Client: What is the target, and where does the binder sit?

Consultant: It is a DUF739 family protein from an unclassified Turicibacter, possibly a single domain of it. The site spans helices and loops in the latter half of the chain.

Client: The target sequence is: MNKNKLKGKIVECGFTYKKMANFLGVSETTFTAKINGKTKFSIDEAKELSSRLCLNEDEILKIFFDKKLAKTQ

The starting 91-residue minibinder is: SPEAKKAVEEIEKAVDAGDFDEAYRLITRAFEAGLLQDELPEFVEVTERLAENMAKAGLITEEEIEKAKAKGANRAMRMFELASLVDKKLQ

Co-folded model of the target and the binder:
Amino acid sequence: MNKNKLKGKIVECGFTYKKMANFLGVSETTFTAKINGKTKFSIDEAKELSSRLCLNEDEILKIFFDKKLAKTQ
Amino acid sequence: SPEAKKAVEEIEKAVDAGDFDEAYRLITRAFEAGLLQDELPEFVEVTERLAENMAKAGLITEEEIEKAKAKGANRAMRMFELASLVDKKLQ
């Protein structure tokens, strides 16, 4: 998960982490752990984020389907 | 991508064997590994086949599948909607 791109989209849309947590039905503490990459978003949570942030397909792929580590070698 | 193609093949095998819990587990693992980007059309297709085979087994309805597909504004969202439907029916 590309956390910096996701955080940038949240700011662009003008949402708080409290509002994002409410969208997912989780606590703000739980959302903070997920947005900082400490725990993973479920497929359902990724679905809800994509809908609420109006992500297009390219943004979804860059945020949730990021394969960064394969490029370092 | 060889890793993504291998993941699709493993999912197809589980779907065709009727091992729906394993198929869903493999989809989830591929999502967490970030493998779906390279072969997104194929991942959409195997997720659709999983849902369709579950419908043949009486676990979901064709109406539920069509509603989930209609919610997806793009291929990635369609895959998310179908995977969510599958998860709910396996719970």

How do they meet?

Consultant: All structures and outcomes here are computed, not measured. The target offers a hydrophobic patch, including Ile43, Ala46, Ile60, Leu61 and Phe65, bordered by charged Lys40, Asp44, Lys47, Glu57 and Lys67. The binder covers it mainly with helices 2, 3 and 5 and adjoining loops. The baseline means the best design so far, and each mutant is built from it.

Client: Do glutamine in place of Arg75 and isoleucine in place of Met77 strengthen binding?

Consultant: No, predicted binding gets weaker. In helix 5, Arg75 forms a salt bridge and a backbone hydrogen bond with the target's Glu57; neutral glutamine makes no steady contact, and neighboring Ala76 loses its hydrogen bond too. Isoleucine keeps methionine's contact with the target's Ile60 but not Ser50. Either substitution could be responsible.

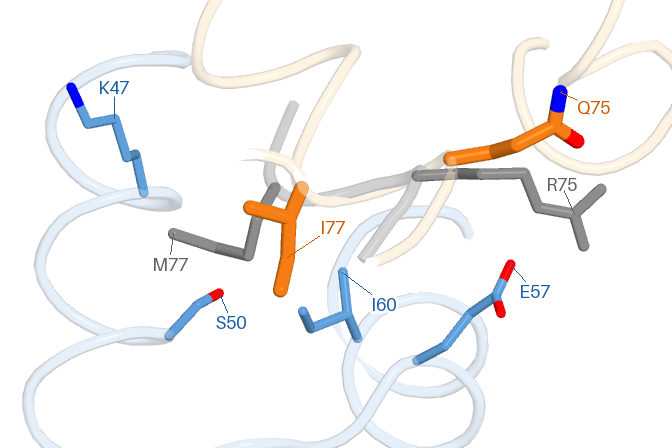
Ile77 and Gln75 near the target's Ser50, Glu57 and Ile60, with old side chains gray, new ones orange and target residues blue. Dashes in these pictures mark polar contacts in a single prediction; the text goes by what most predictions agree on, which may be fewer bonds.

Client: Could you check whether threonine in place of Arg75, with asparagine in place of Met77, gives the target a stronger partner?

Consultant: No, a weaker one is predicted. These shorter, polar side chains only graze the target's Glu57 and Ile60, and the binder's Ser84 loses its hydrogen bond to the target's Lys47. Reduced contact along helix 5 probably outweighs new packing between the binder's Leu40 and the target's Phe65.

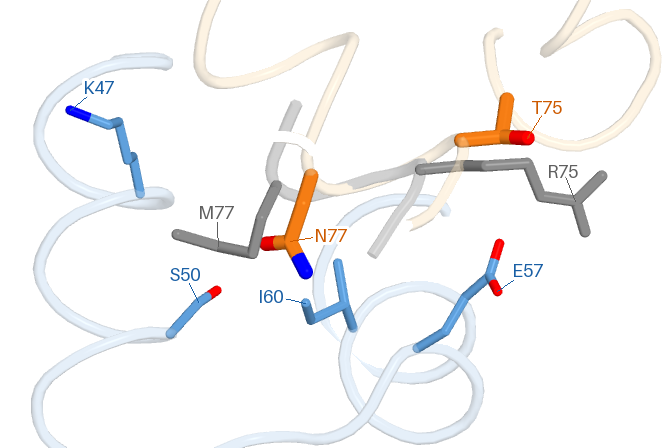
Asn77 and Thr75 with the target's Lys47, Ser50, Glu57 and Ile60.

Client: Does the binder bind better with histidine in place of Phe31 and glutamate in place of Asp38?

Consultant: No, worse in the predictions. From helix 2, Phe31 lies against the target's Ile43, Ala46, Phe64 and Phe65, while the more polar histidine retains just Ile43. Glutamate preserves the salt bridge from helix 3 to the target's Lys67, so histidine is the likelier cause, though it isn't tested alone.

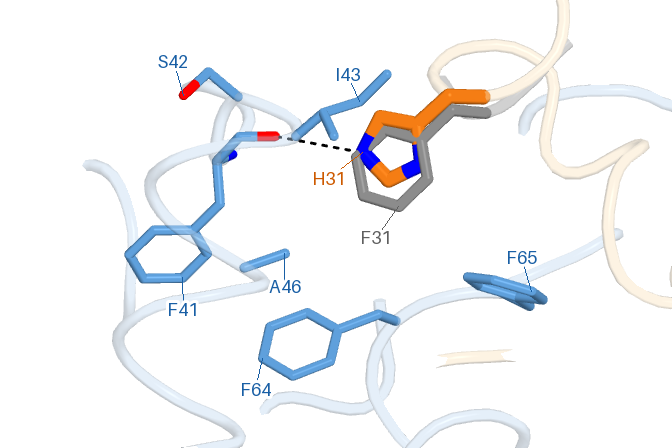
His31 facing the target's Ile43, Ala46, Phe64 and Phe65.

Client: True or false: isoleucine in place of Leu35, glutamate in place of Leu36 and lysine in place of Phe80 would favor binding.

Consultant: False; they are predicted to disfavor it strongly, and no reliable complex emerges. In the baseline, Leu35 is a peripheral loop residue, Leu36 rests on the target's Phe65, and Phe80 of helix 5 covers the target's Ile43, Ala46, Lys47, Ile60 and Phe65. Putting charges against that largely hydrophobic surface is plausibly costly.

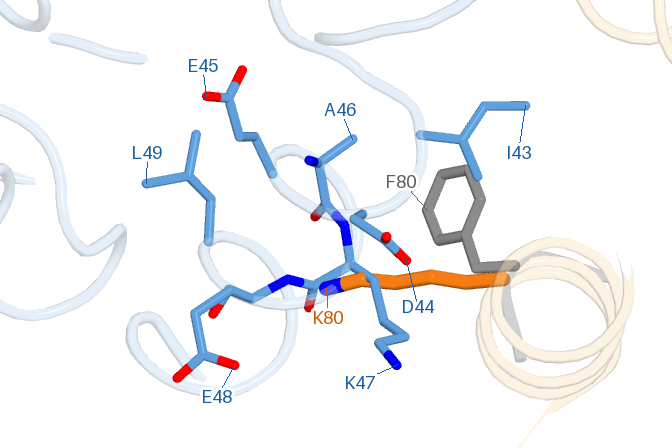
Lys80, laid onto the baseline's pose, near the target's Ile43, Ala46 and Lys47.

Client: Can I order proline in place of Ala76 without worrying about losing binding?

Consultant: Yes, predicted binding improves, and this becomes the baseline. Alanine touches the target's Ile60 and hydrogen-bonds through its backbone to Glu57. Proline cannot donate that bond, but its ring nestles against the target's Glu57, Ile60, Leu61 and Phe65, and it suits the first turn of a helix. The binder's Arg75 also loses its salt bridge and hydrogen bond, so the added packing apparently outweighs those polar links.

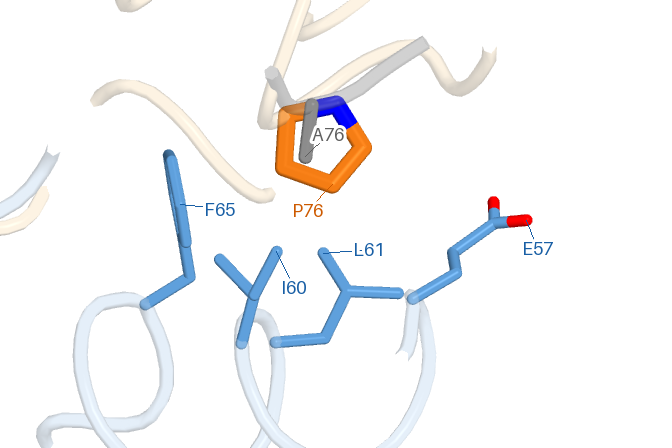
Pro76 among the target's Glu57, Ile60, Leu61 and Phe65.

Client: Does threonine in place of Gln37 strengthen binding?

Consultant: No, predicted binding stays about the same, so glutamine remains. Both residues, early in helix 3, lean on the target's Phe65. Threonine adds a hydrogen bond to that residue's backbone, with no evident benefit.

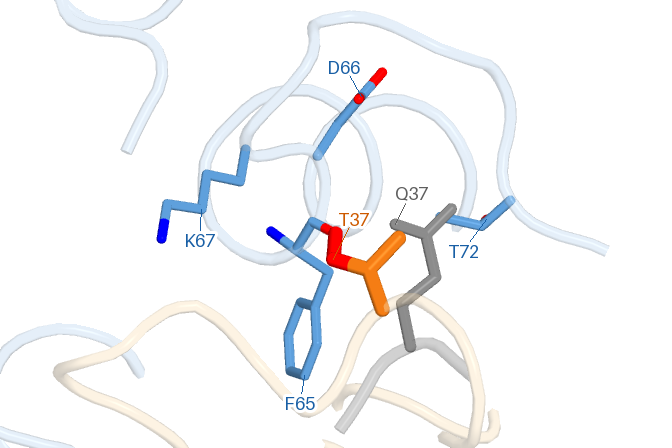
Thr37 beside the target's Phe65, Asp66 and Lys67.

Client: Would tryptophan in place of Ile27, with phenylalanine in place of Gly34, give the target a stronger partner?

Consultant: No, the prediction is a far weaker one. Both original residues hardly reach the target. Tryptophan in helix 2 now meets the target's Ile43, and phenylalanine in the loop meets Met1, Phe64 and Phe65. However, the binder's Pro76, Phe80 and Ser84 each lose some packing. The bulk may unseat helix 5, or the loop may need glycine's flexibility.

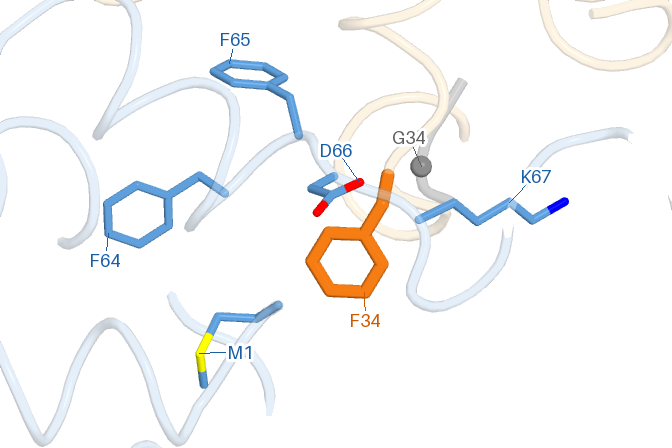
Phe34 with the target's Met1, Phe64 and Phe65.

Client: Does the binder bind better with lysine in place of Phe31 and tyrosine in place of both Phe80 and Glu81?

Consultant: No, far worse by prediction, with no dependable placement on the target. Both phenylalanines normally contact the target's Ile43 and Phe65, and Glu81 pairs with its Lys47. The mutant brings a charge and a hydroxyl to the hydrophobic patch while removing the salt bridge's acid; any of these could contribute.

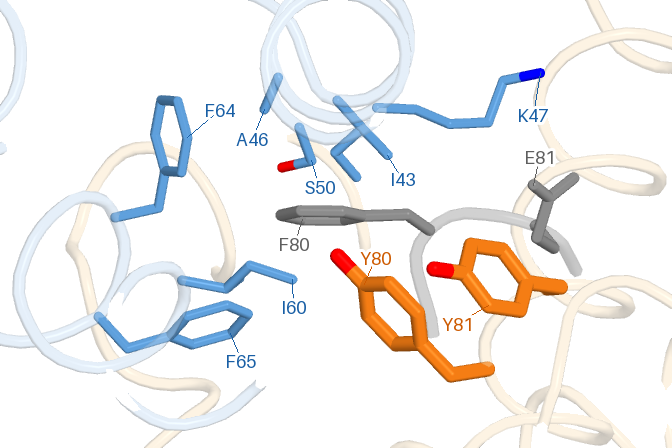
Tyr80 and Tyr81, laid onto the baseline's pose, near the target's Ile43, Lys47, Ile60 and Phe65.

Client: True or false: relative to the baseline, proline in place of Leu36 would favor binding.

Consultant: True, according to the predictions, and it is carried forward. Proline gives up leucine's contact with the target's Phe65 and merely brushes Asp66. Its neighbors gain: the binder's Leu35 now rests on Phe65, and Gln37 packs against the target's Leu61 and hydrogen-bonds to its backbone. Proline probably helps by reshaping the loop.

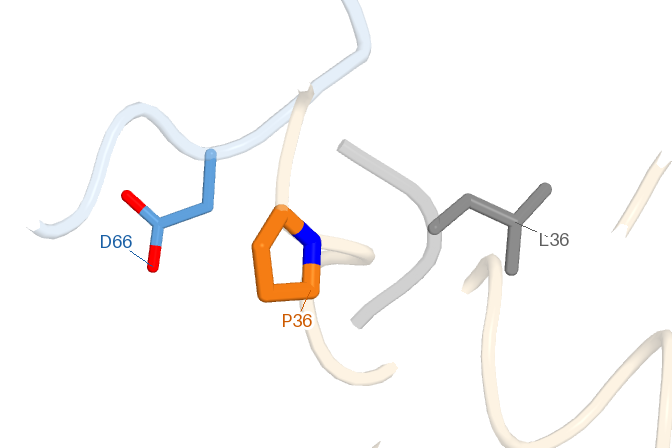
Pro36 near the target's Asp66, with the old binder laid onto the new pose.

Client: On this baseline, can I order threonine in place of Gln37 without losing binding?

Consultant: Yes, predicted binding holds steady, though the baseline keeps glutamine. Threonine loses the contact with the target's Phe65 and the hydrogen bond to Leu61. It retains packing on the target's Leu61 and Lys67 and a backbone-to-backbone hydrogen bond with Asp66, which seem sufficient.

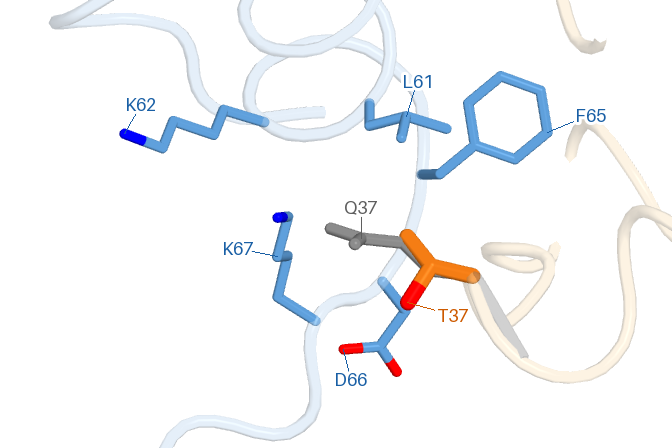
Thr37 with the target's Leu61, Phe65, Asp66 and Lys67.

Client: Does isoleucine in place of Leu35, together with threonine in place of Gln37, strengthen binding?

Consultant: Yes, predicted binding strengthens, and both join the baseline. Like leucine, isoleucine lies on the target's Phe65 and pairs backbones with Asp66. Threonine keeps Leu61 and Asp66, drops Phe65 and Lys67, and hydrogen-bonds to the backbone of the target's Lys68 instead of Leu61. Since threonine alone changes little, the gain likely needs isoleucine, whose branching near the backbone may favor this loop shape.

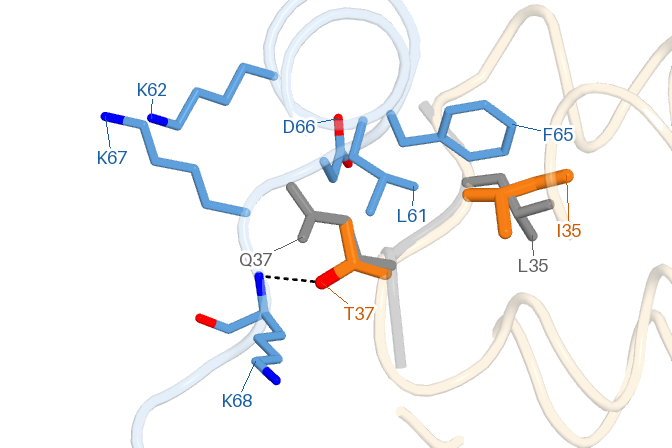
Ile35 and Thr37 along the target's Leu61, Phe65, Asp66 and Lys68.

Client: Could you check whether lysine in place of Ala70 makes a stronger partner?

Consultant: No, an equivalent one is expected, so alanine stays. Neither residue at this helix 4 position makes lasting contact with the target.

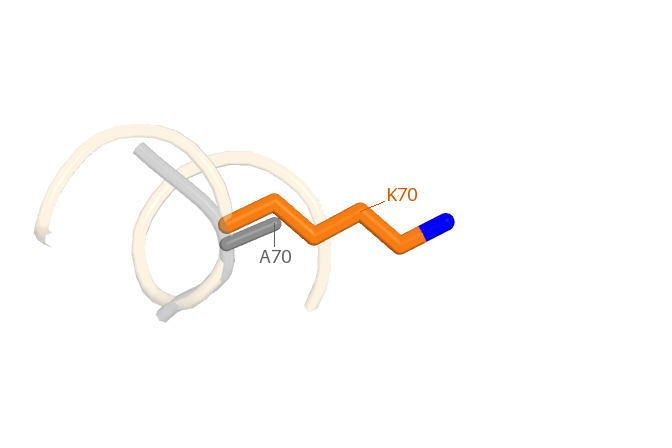
Lys70, with no target residue close enough to draw.

Client: Does the binder bind better with lysine in place of Pro36 and alanine in place of Pro76?

Consultant: No, worse in the predictions, so both prolines stay. Lysine only skims the target's Asp66, as proline does, but constrains the loop less. Alanine keeps the target's Ile60 and Phe65 while losing Glu57 and Leu61. That fits each proline's earlier benefit, although their shares of this loss are unclear.

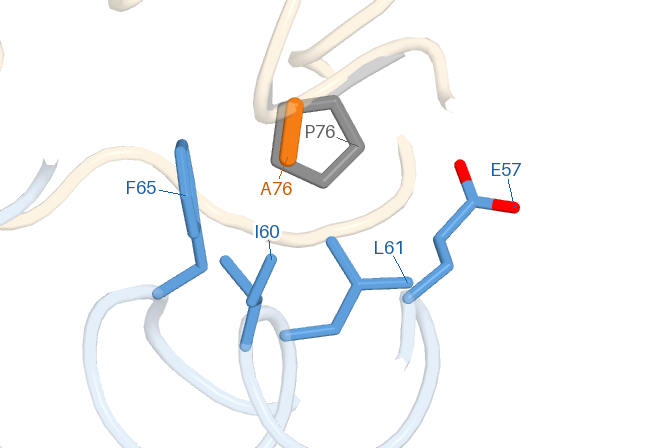
Ala76 facing the target's Glu57, Ile60, Leu61 and Phe65.

Client: True or false: asparagine in place of Gly34 and glutamate in place of Phe80 would favor binding.

Consultant: False; predicted binding falls sharply, leaving no credible arrangement of the pair. Gly34 scarcely contacts the target's Asp66, whereas Phe80 spans the hydrophobic patch. Burying a carboxylate there is the likely problem, but losing the loop's glycine may also matter.

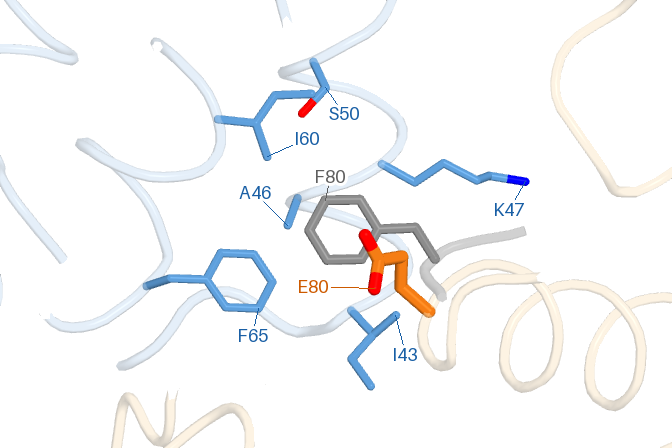
Glu80, laid onto the baseline's pose, near the target's Ile43, Ala46, Lys47, Ile60 and Phe65.

Client: Can I order glutamate in place of Arg29 without worrying about binding?

Consultant: Yes, binding is expected to hold steady, and the baseline is unchanged. The charge reverses, but neither side chain at this helix 2 position steadily engages the target.

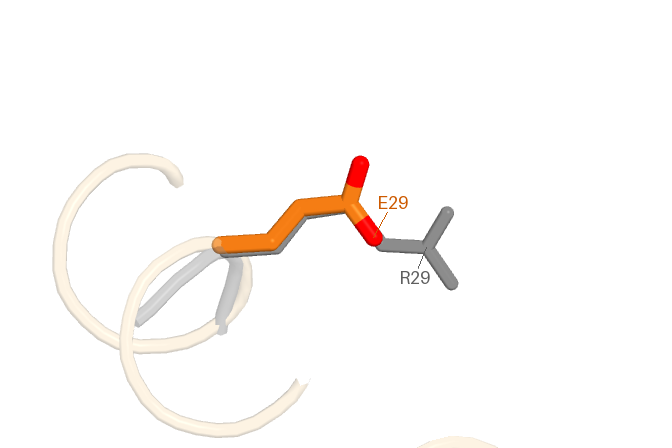
Glu29, with no target residue near enough to show.

Client: Do serine in place of Thr28, tyrosine in place of Phe43 and glutamine in place of Glu62 strengthen binding?

Consultant: Yes, predicted binding strengthens, and all three are kept. Serine in helix 2 just brushes the target's Ile43, as threonine does. The binder's positions 43 and 62, in helices 3 and 4, make no steady target contact before or after. The contacts don't explain this gain, and no single substitution can be credited.

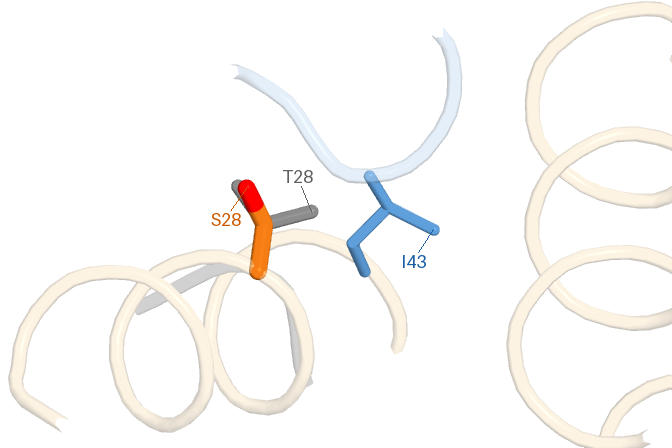
Ser28 beside the target's Ile43.

Client: Which design is best overall?

Consultant: That last mutant, which has a confidently modelled interface and is predicted to bind far better than the start. It carries Ser28, Ile35, Pro36, Thr37, Tyr43, Gln62 and Pro76.

Its sequence is: SPEAKKAVEEIEKAVDAGDFDEAYRLISRAFEAGIPTDELPEYVEVTERLAENMAKAGLITQEEIEKAKAKGANRPMRMFELASLVDKKLQ

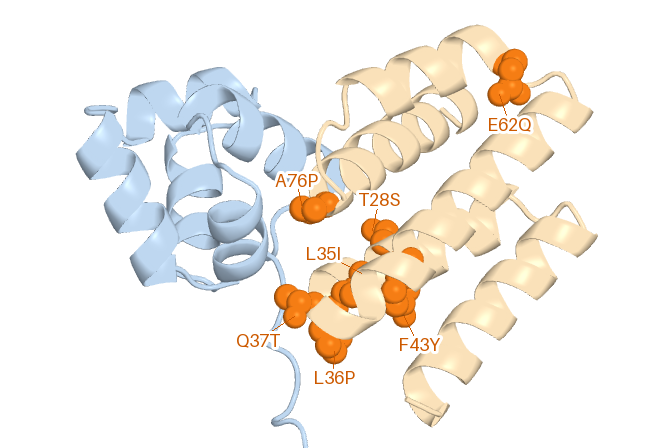
The final complex, with the target pale blue, the binder pale orange and side chains that differ from the start as orange spheres.

Client: What does this target want from a binder?

Consultant: The predictions favor hydrophobic cover for its Ile43, Ala46, Ile60, Leu61 and Phe65. On the binder, that means phenylalanines at 31 and 80, proline at 76 and methionine alongside at 77. They also favor proline at 36, flanked by Ile35 and Thr37, which pack on the target's Phe65 and Leu61 and pair backbones with its Asp66. At the rim, the binder's Glu81 complements the target's Lys47, and Ser84 hydrogen-bonds to Asp44 and Lys47, whereas the salt bridge to Glu57 appears expendable.

They argue against charged or more polar residues at binder positions 31 and 80, added bulk at 27 and 34, and short polar residues at 75 and 77, although each warning comes from mutants with several substitutions.